Nanobody design against a YolD-like family protein from Parolsenella

This site on the Parolsenella YolD-like family protein mixes two kinds of chemistry. Nonpolar side chains from helices and a strand lie among charged residues, many of them arginines, so a binder must cover the greasy surface while accommodating the charges around it. All structures and binding effects here are predictions from computer-modelled interfaces, not measurements.

Target sequence: MPFSALNGYYDLVREQERTAEPRHAMTEERAERISRMLARLRKGDVISVVHYAHSAYVTTSGVVRQVDATFRTLELAGRGAAPGPRILFEDIWELDWQR

Starting nanobody: EVQLQASGGGLVQAGGSLRLSCAASGSFLDIFPSAWYRQSPGKERELVAKSEYNSITYADSVKGRFTISNDAAKNTVDLQMNSLKPEDTAVYYCNANLFVIRGGGLSLEDVWGQGTQVTVSS

Modelled complex:
């Protein structure tokens, strides 16, 4: 690989280390709360999701498009022509209705 | 280990009713989504009824006669079958997705029950 590709690798590693936080341990109480909400979501619900993305927790808000049991994803509607976020169940830490 | 156990099959006259029940047991948090399928000899398995997060889907051939429901207190997925016809004769299979914790995160286990025979005599 060219020298520039190696530099890109180091940048990604450093960024991961700077922003990295470990996954939180899922408790049974929290998992129960999340699963209960997932089972009751409807298309069109406005929600907020705290989820693990790459190396850190982020908050994503949006309108529910689908809860997909096959792929184990919570899918939110996109904006305009862009596809919406798809969040793995295993990455969800917090899930709340906004409206 | 998570398991599903189907019951309620049997022999019934045309026009009669049966209630199938699929009981979930083991270590799980919640049950959803869930479905009943059926298979007659020489045919492919077909969806009968499916309960998802905010919708219920029925095969056209059973609409108005069959009702799928979940009983959270009993951890069962039930199929009420009314106005049975000989064409409903089949082995009925239940399927459910159960919320579990896997590898420190929320996950979903896809589980199938054993089949239960429903035979509708004319």
């Amino acid at each position: 690989m060219p020298f520039s590709a190696l530099n890109g690798y180091y940048d990604l590693v450093r960024e991961q280390e700077r922003t990295a936080e470990p996954r939180h341990a899922m408790t049974e109480e929290r998992a129960e709360r999340i699963s209960r909400m997932l089972a009751r979501l409807r298309k069109g619900d406005v929600i907020s999701v705290v989820h693990y993305a790459h190396s850190a927790y982020v908050t994503t808000s949006g309108v529910v498009r689908q809860v997909d049991a096959t792929f184990r994803t919570l899918e939110l509607a996109g904006r305009g022509a862009a596809p919406g976020p798809r969040i793995l169940f295993e990455d969800i830490w917090e899930l709340d209705w906004q409206r | 280990e998570v398991q599903l156990q189907a019951s309620g099959g049997g022999l019934v006259q045309a026009g009669g009713s049966l209630r199938l029940s699929c009981a979930a047991s083991g270590s799980f948090l919640d049950i959803f989504p869930s479905a009943w399928y059926r298979q007659s000899p020489g045919k492919e398995r077909e969806l009968v009824a499916k309960s998802e997060y905010n919708s219920i889907t029925y095969a056209d051939s059973v609409k108005g006669r069959f009702t799928i429901s979940n009983d959270a207190a009993k951890n069962t997925v039930d199929l009420q079958m009314n106005s049975l016809k000989p064409e409903d004769t089949a082995v009925y299979y239940c399927n459910a997705n159960l919320f579990v914790i896997r590898g420190g995160g929320l996950s979903l286990e896809d589980v199938w029950g054993q089949g239960t025979q429903v035979t509708v005599s004319s």

Numbering is sequential along each chain, with no antibody scheme applied. Mutations are always in the binder, and each round is compared with the template, the best design so far.

Round 1. D30V is predicted to be advantageous. In CDR1, Asp30 forms a salt bridge with target Arg40, whereas valine only grazes target Ala39. Binder Leu29 and Phe32 lose packing, but Phe28 and Leu106 gain contact with target Ala31, and Gly104 makes a backbone hydrogen bond with target Met26. This resettling of the loops may be worth more than the salt bridge. The variant becomes the template.

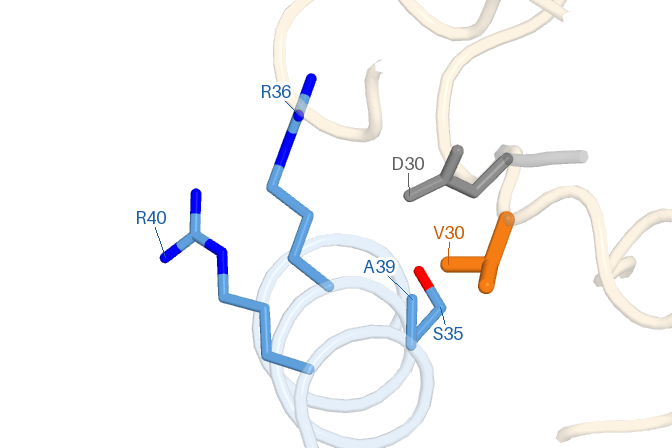
D30V near target Ser35, Arg36, Ala39 and Arg40, with the old side chain gray, the new one orange and target residues blue. Only one of the repeated predictions is pictured each time, with dashes for its possible hydrogen bonds; some don't hold up in repeat predictions, and the text doesn't count them.

Round 2. L106M is predicted to be severely damaging. Leu106 in CDR3 rests against target Ala31, Ile34 and Phe89, and its backbone hydrogen-bonds with that of Glu90. With methionine, no reliable binding pose emerges. Both residues are nonpolar, so leucine's branched shape may be what matters.

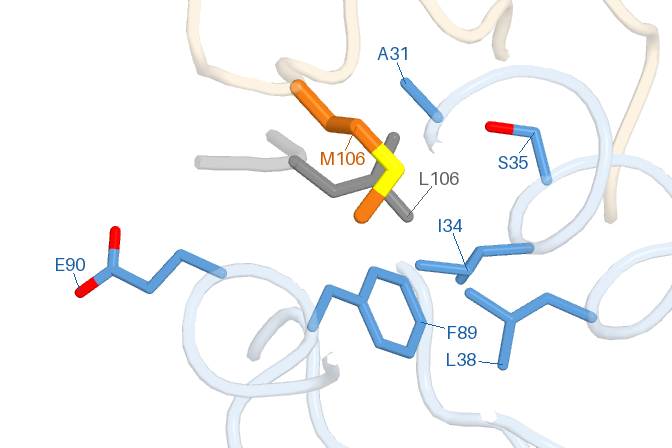
L106M with target Ala31, Ile34, Phe89 and Glu90.

Round 3. Y53N + G105R + E109P is predicted to be tolerated, with no net change. In CDR2, Tyr53 lies across target Leu41, Arg42, Gln66 and Val67; asparagine instead hydrogen-bonds to the backbone of Leu38 and Leu41. In CDR3, Arg105 gains a salt bridge with target Glu90 but approaches the like-charged Arg23, while Pro109 brushes Arg72. The pose shifts and binder Leu106 loses its backbone bond, so gains and losses may cancel. The template stays.

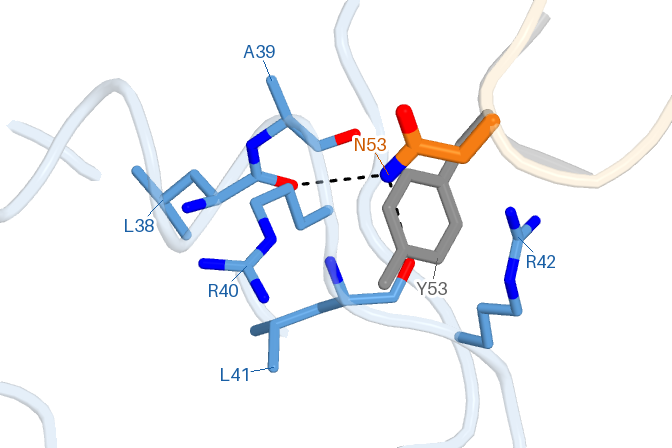
Y53N near target Leu38, Leu41 and Arg42, with the old binder laid onto the new pose.

Round 4. N54K is predicted to be damaging. Asn54 in CDR2 sits at the fringe of target Lys43 and Arg65. Lysine brings a positive charge close to Lys43, and repulsion is a plausible cause. Binder Tyr53 also loses its packing on target Leu41.

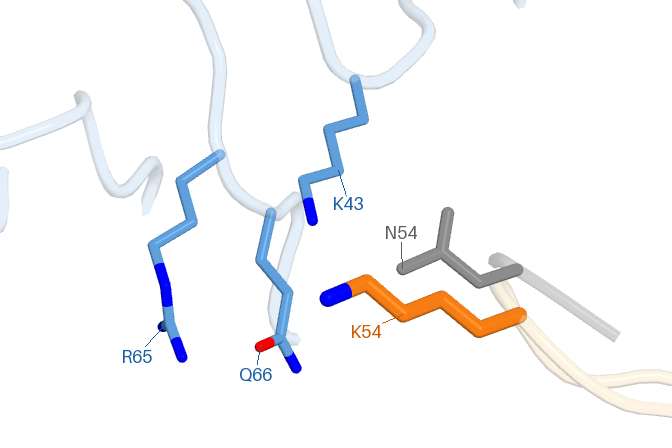
N54K with target Lys43, Arg65 and Gln66.

Round 5. S27G + F99S + S107D is predicted to do heavy damage, leaving no dependable pose. In the template, CDR3's Phe99 covers target Ser35, Leu38 and Phe89, Ser107 hydrogen-bonds to Arg72, and CDR1's Ser27 skims Glu32. Losing the aromatic ring is a likely cause, but the three effects cannot be separated.

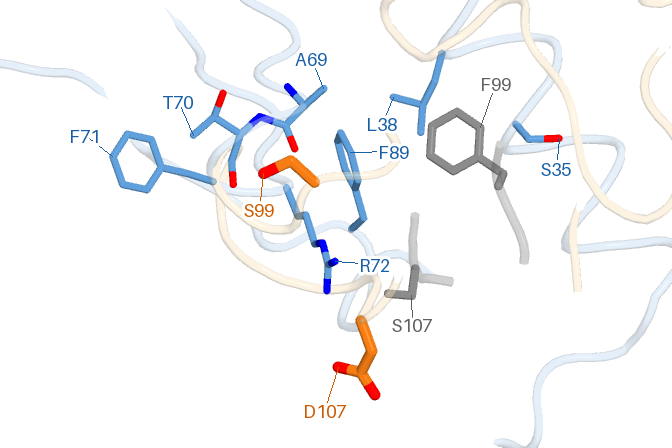
F99S and S107D near target Leu38, Arg72 and Phe89, with the variant laid onto the earlier pose.

Round 6. P33A + F99L + I101T is also predicted to be very damaging, and the complex cannot be placed with confidence. Pro33 in CDR1 has only marginal contact with target Ala69, but Ile101 in CDR3 packs against Met26, Glu28 and Ala31. Shrinking both Phe99 and Ile101 probably leaves too little nonpolar bulk against the helix.

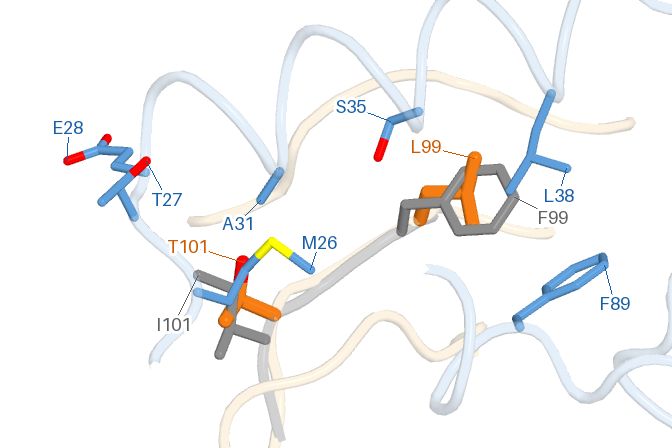
F99L and I101T with target Met26, Glu28, Ala31, Leu38 and Phe89.

Round 7. F99W alone is predicted to be strongly damaging. Tryptophan keeps an aromatic ring but yields no credible pose. The space by target Ser35, Leu38 and Phe89 seems to suit phenylalanine's particular size and shape.

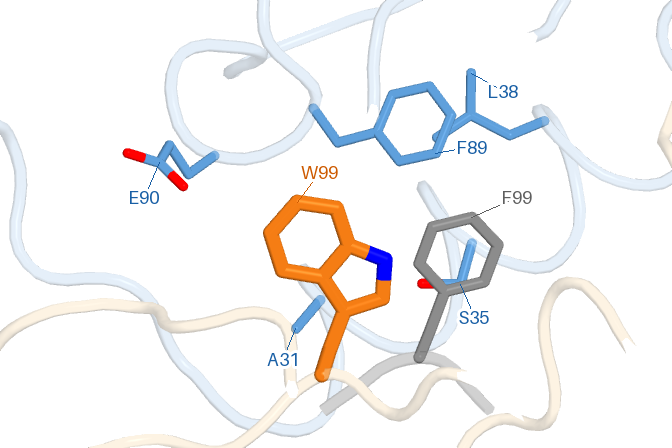
F99W with target Ser35, Leu38 and Phe89.

Round 8. F32L + P33A + G105R is predicted to be advantageous. Phe32 in CDR1 packs only against target Val67, while the smaller leucine reaches Ala39, Val67, Ala69 and Phe89, apparently fitting this nonpolar patch better. Ala33 makes no lasting contact, and Arg105 again pairs with target Glu90 beside Arg23. Binder Leu29 and Val30 gain helix contacts, while Phe28, Ile101 and Leu106 lose some. No single mutation can take the credit, and all three enter the template.

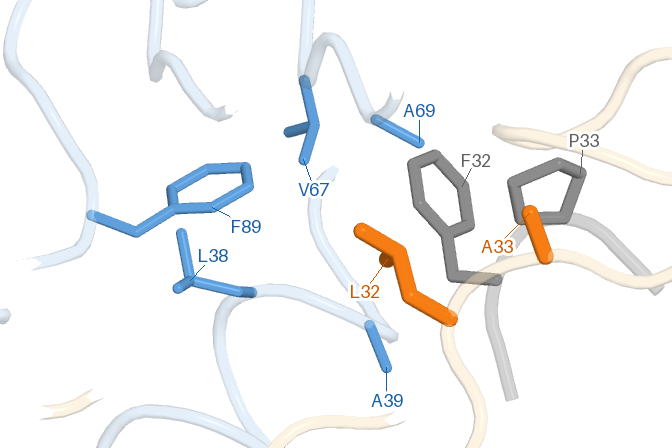
F32L and P33A with target Ala39, Val67, Ala69 and Phe89.

Round 9. E52D + N54D + N97A is predicted to be tolerated, leaving the design about level. In this template, Asn54 hydrogen-bonds to target Arg42 and the Leu41 backbone; aspartate holds neither contact. Asp52 and Ala97 only brush target Ala69. The contacts do not explain why losing those bonds costs so little. The template is unchanged.

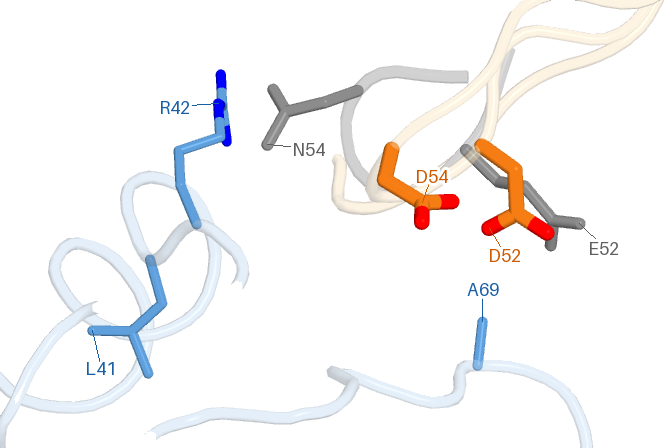
N54D and E52D with target Leu41, Arg42 and Ala69.

Round 10. A33R + F99Y + L106F is predicted to cause severe damage, with no trustworthy pose. Ala33 has no steady partner, but the other mutations enlarge the side chains resting on target Leu38 and Phe89 (binder Phe99) and Ile34 (binder Leu106). Crowding is possible, though the new arginine could also contribute.

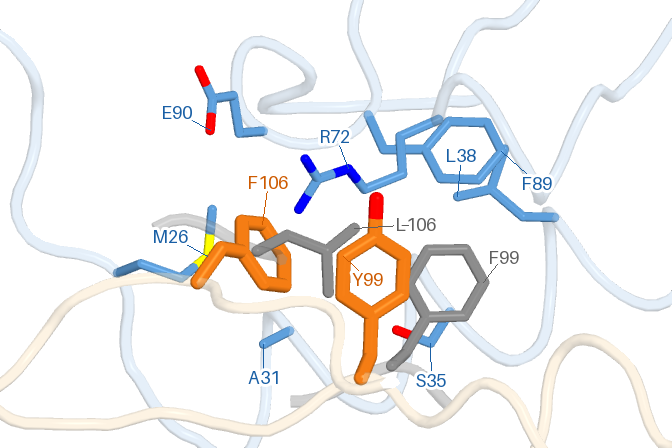
L106F and F99Y with target Ala31, Ser35, Leu38 and Phe89.

Round 11. E52D by itself is predicted to be neutral. Glu52 in CDR2 has no stable target contact, and the shorter aspartate just reaches target Ala69. The charge is conserved and the position seems peripheral. The template stays.

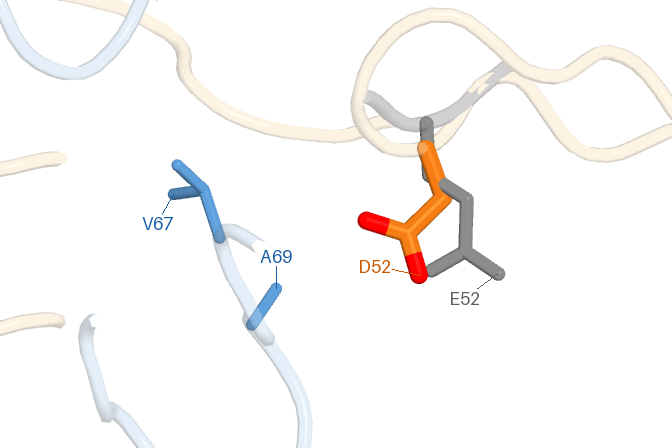
E52D with target Val67 and Ala69.

Round 12. E52D + Y53N + N54D is predicted to be advantageous. Asn53 gives up tyrosine's contact with target Gln66 and its bond to the Lys43 backbone, but packs against Ala39 and Val67 and hydrogen-bonds to the Leu41 backbone. Asp54 lies against target Arg42, bonds to it through its own backbone, and also bonds to the Lys43 backbone. Asp52 has no steady contact. Each mutation has appeared in a neutral round, so the gain may depend on their combination, perhaps because a smaller residue 53 lets the acidic Asp54 settle against this basic loop. All three join the template.

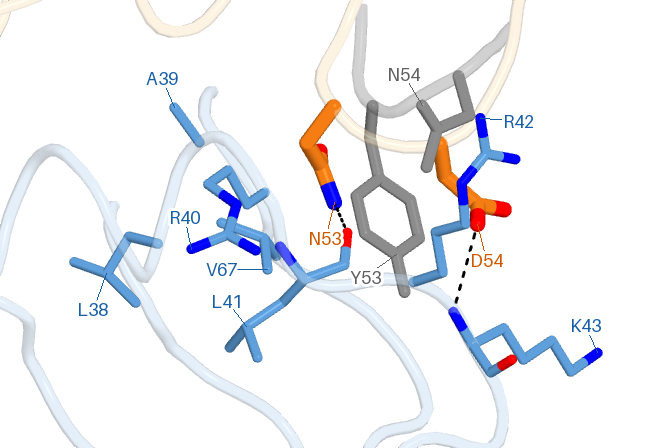
Y53N and N54D with target Ala39, Leu41, Arg42, Lys43 and Val67.

Round 13. V30W + G104I + L108E is predicted to be highly damaging, and no convincing pose remains. Val30 sits against target Ser35 and Arg36, and Gly104 bonds to the Met26 backbone. Leu108 in CDR3 packs on target Ala69, Arg72 and Phe89, with a backbone hydrogen bond to Arg72. Added bulk at the first two positions, or a charge replacing the leucine, could each be responsible.

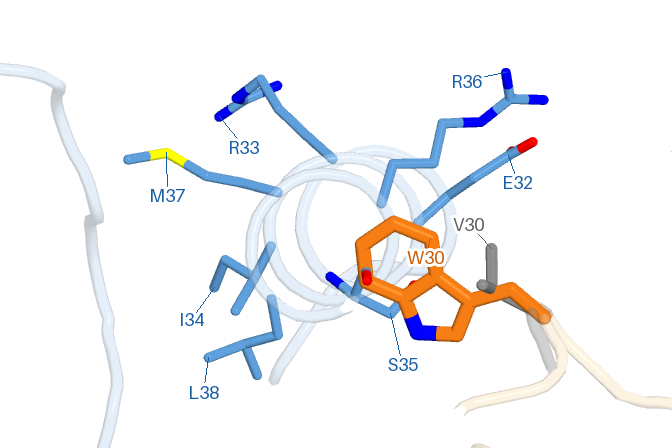
V30W near target Glu32, Ser35 and Arg36, with the variant laid onto the earlier pose.

Round 14. Severe damage is predicted for F99L + I101S + L106R, which likewise lacks a reliable pose. The set alters three nonpolar residues that line the target helix from Glu28 to Leu38. Two shrink and one becomes charged, which probably dismantles that packing.

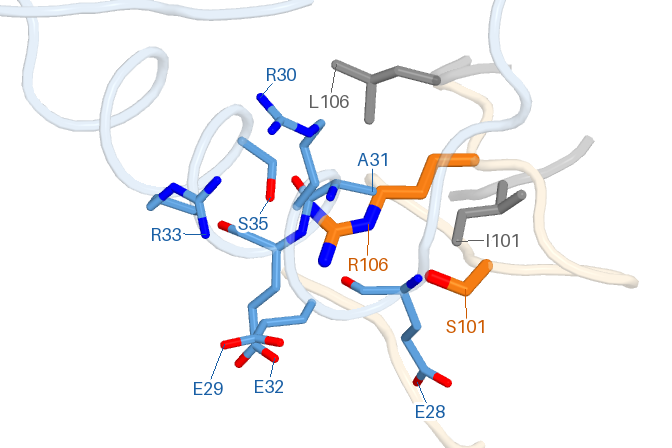
L106R and I101S near target Glu28, Ala31 and Ser35, with the variant laid onto the earlier pose.

Round 15. L32A + N53R + L106Q is predicted to be strongly damaging. Ala32 loses leucine's packing and only grazes target Ala39. Arg53 keeps the bond to the target Leu41 backbone, while binder Asp54 trades its Lys43 bond for a salt bridge with Arg42. Gln106 still touches target Ile34 and adds hydrogen bonds to the backbone of Phe89, Glu90 and Ile92. The new polar contacts may not repay the loss of two leucines, since polar groups must shed water to make them.

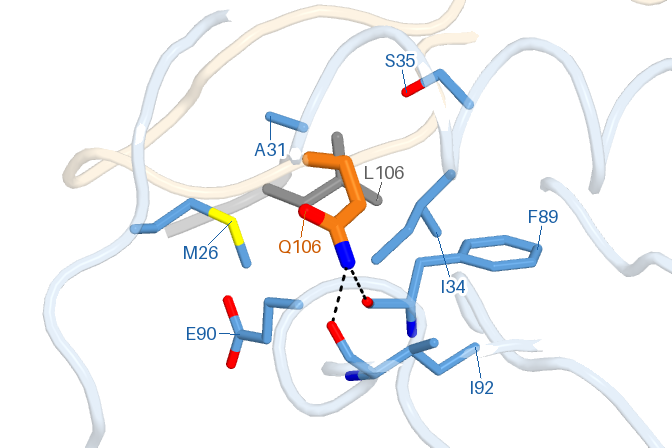
L106Q with target Ile34, Phe89, Glu90 and Ile92.

Round 16. N53L + R105A + L108R is predicted to be very damaging, with the pose left unresolved. Leu53 lacks asparagine's hydrogen-bonding amide, Ala105 cannot pair with target Glu90, and Arg108 puts a positive charge where leucine packs against target Arg72 and Phe89. Any of these could contribute.

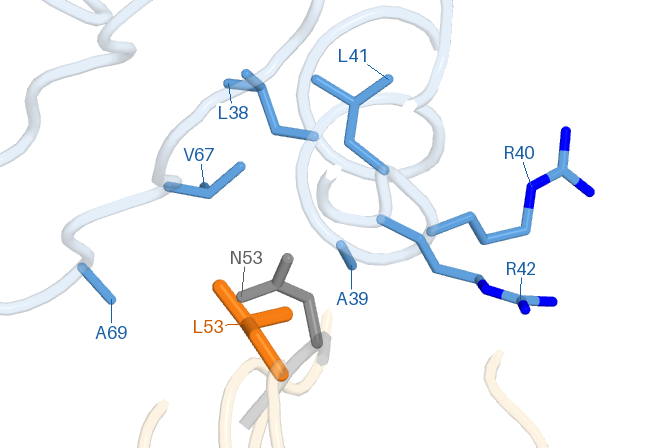
N53L with target Ala39, Leu41, Arg42 and Val67.

Round 17. V30A + N53W + D54N is predicted to be damaging. Ala30 retains contact with target Ser35 and Arg36. Trp53 spreads over target Leu41 to Lys43 and Val64 to Val67, keeping the Leu41 bond, but Asn54 loses aspartate's hydrogen bonds and binder Leu32 leaves target Ala39. The large ring may gain its surface at its neighbours' expense.

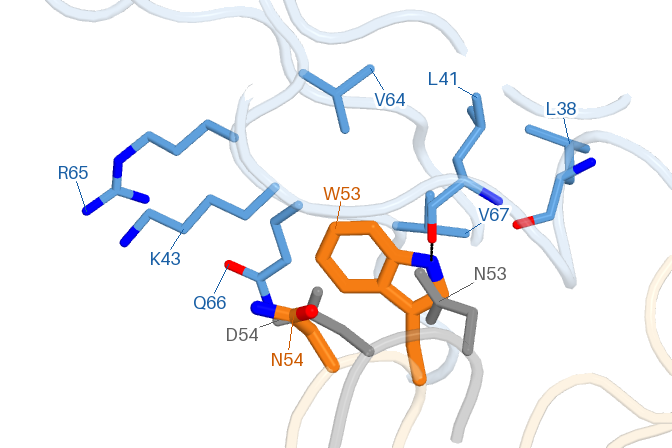
N53W and D54N with target Leu41, Lys43, Arg65 and Val67.

The best design is the round 12 template, carrying D30V + F32L + P33A + E52D + Y53N + N54D + G105R. It is predicted to bind far better than the starting nanobody, with a confidently modelled interface.

Final nanobody: EVQLQASGGGLVQAGGSLRLSCAASGSFLVILASAWYRQSPGKERELVAKSDNDSITYADSVKGRFTISNDAAKNTVDLQMNSLKPEDTAVYYCNANLFVIRGGRLSLEDVWGQGTQVTVSS

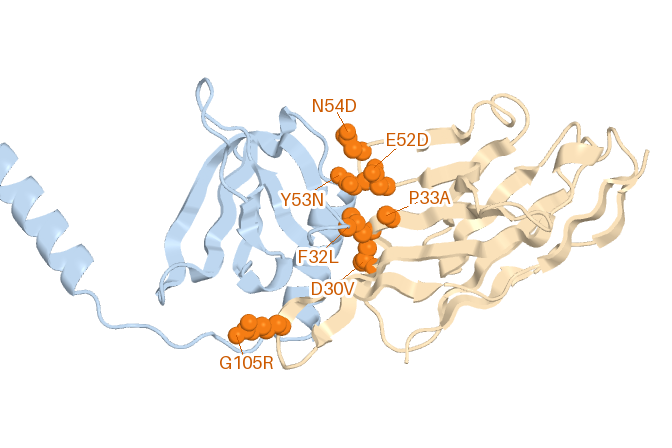
The final complex, with the target pale blue, the binder pale orange and side chains that differ from the start as orange spheres.

The predictions favor closely fitted nonpolar side chains at the centre of this site. In CDR3, these are Phe99 on target Leu38 and Phe89, Ile101 on Ala31, Leu106 on Ile34, and Leu108 on Ala69 and Phe89. The evidence is firmest at 99 and 106, where even conservative single mutations are damaging. In CDR1, they favor valine at 30 against the helix and, as part of a combination, leucine at 32 between target Ala39, Val67 and Phe89.

At the rim, the favored design uses the compact polar pair Asn53 and Asp54 to bond with the target's Leu41 to Lys43 loop, Gly104 against the Met26 backbone, and Arg105 beside Glu90. The predictions argue against a positive charge at 54 near target Lys43, and against resizing the central nonpolar residues or exchanging them for polar or charged ones.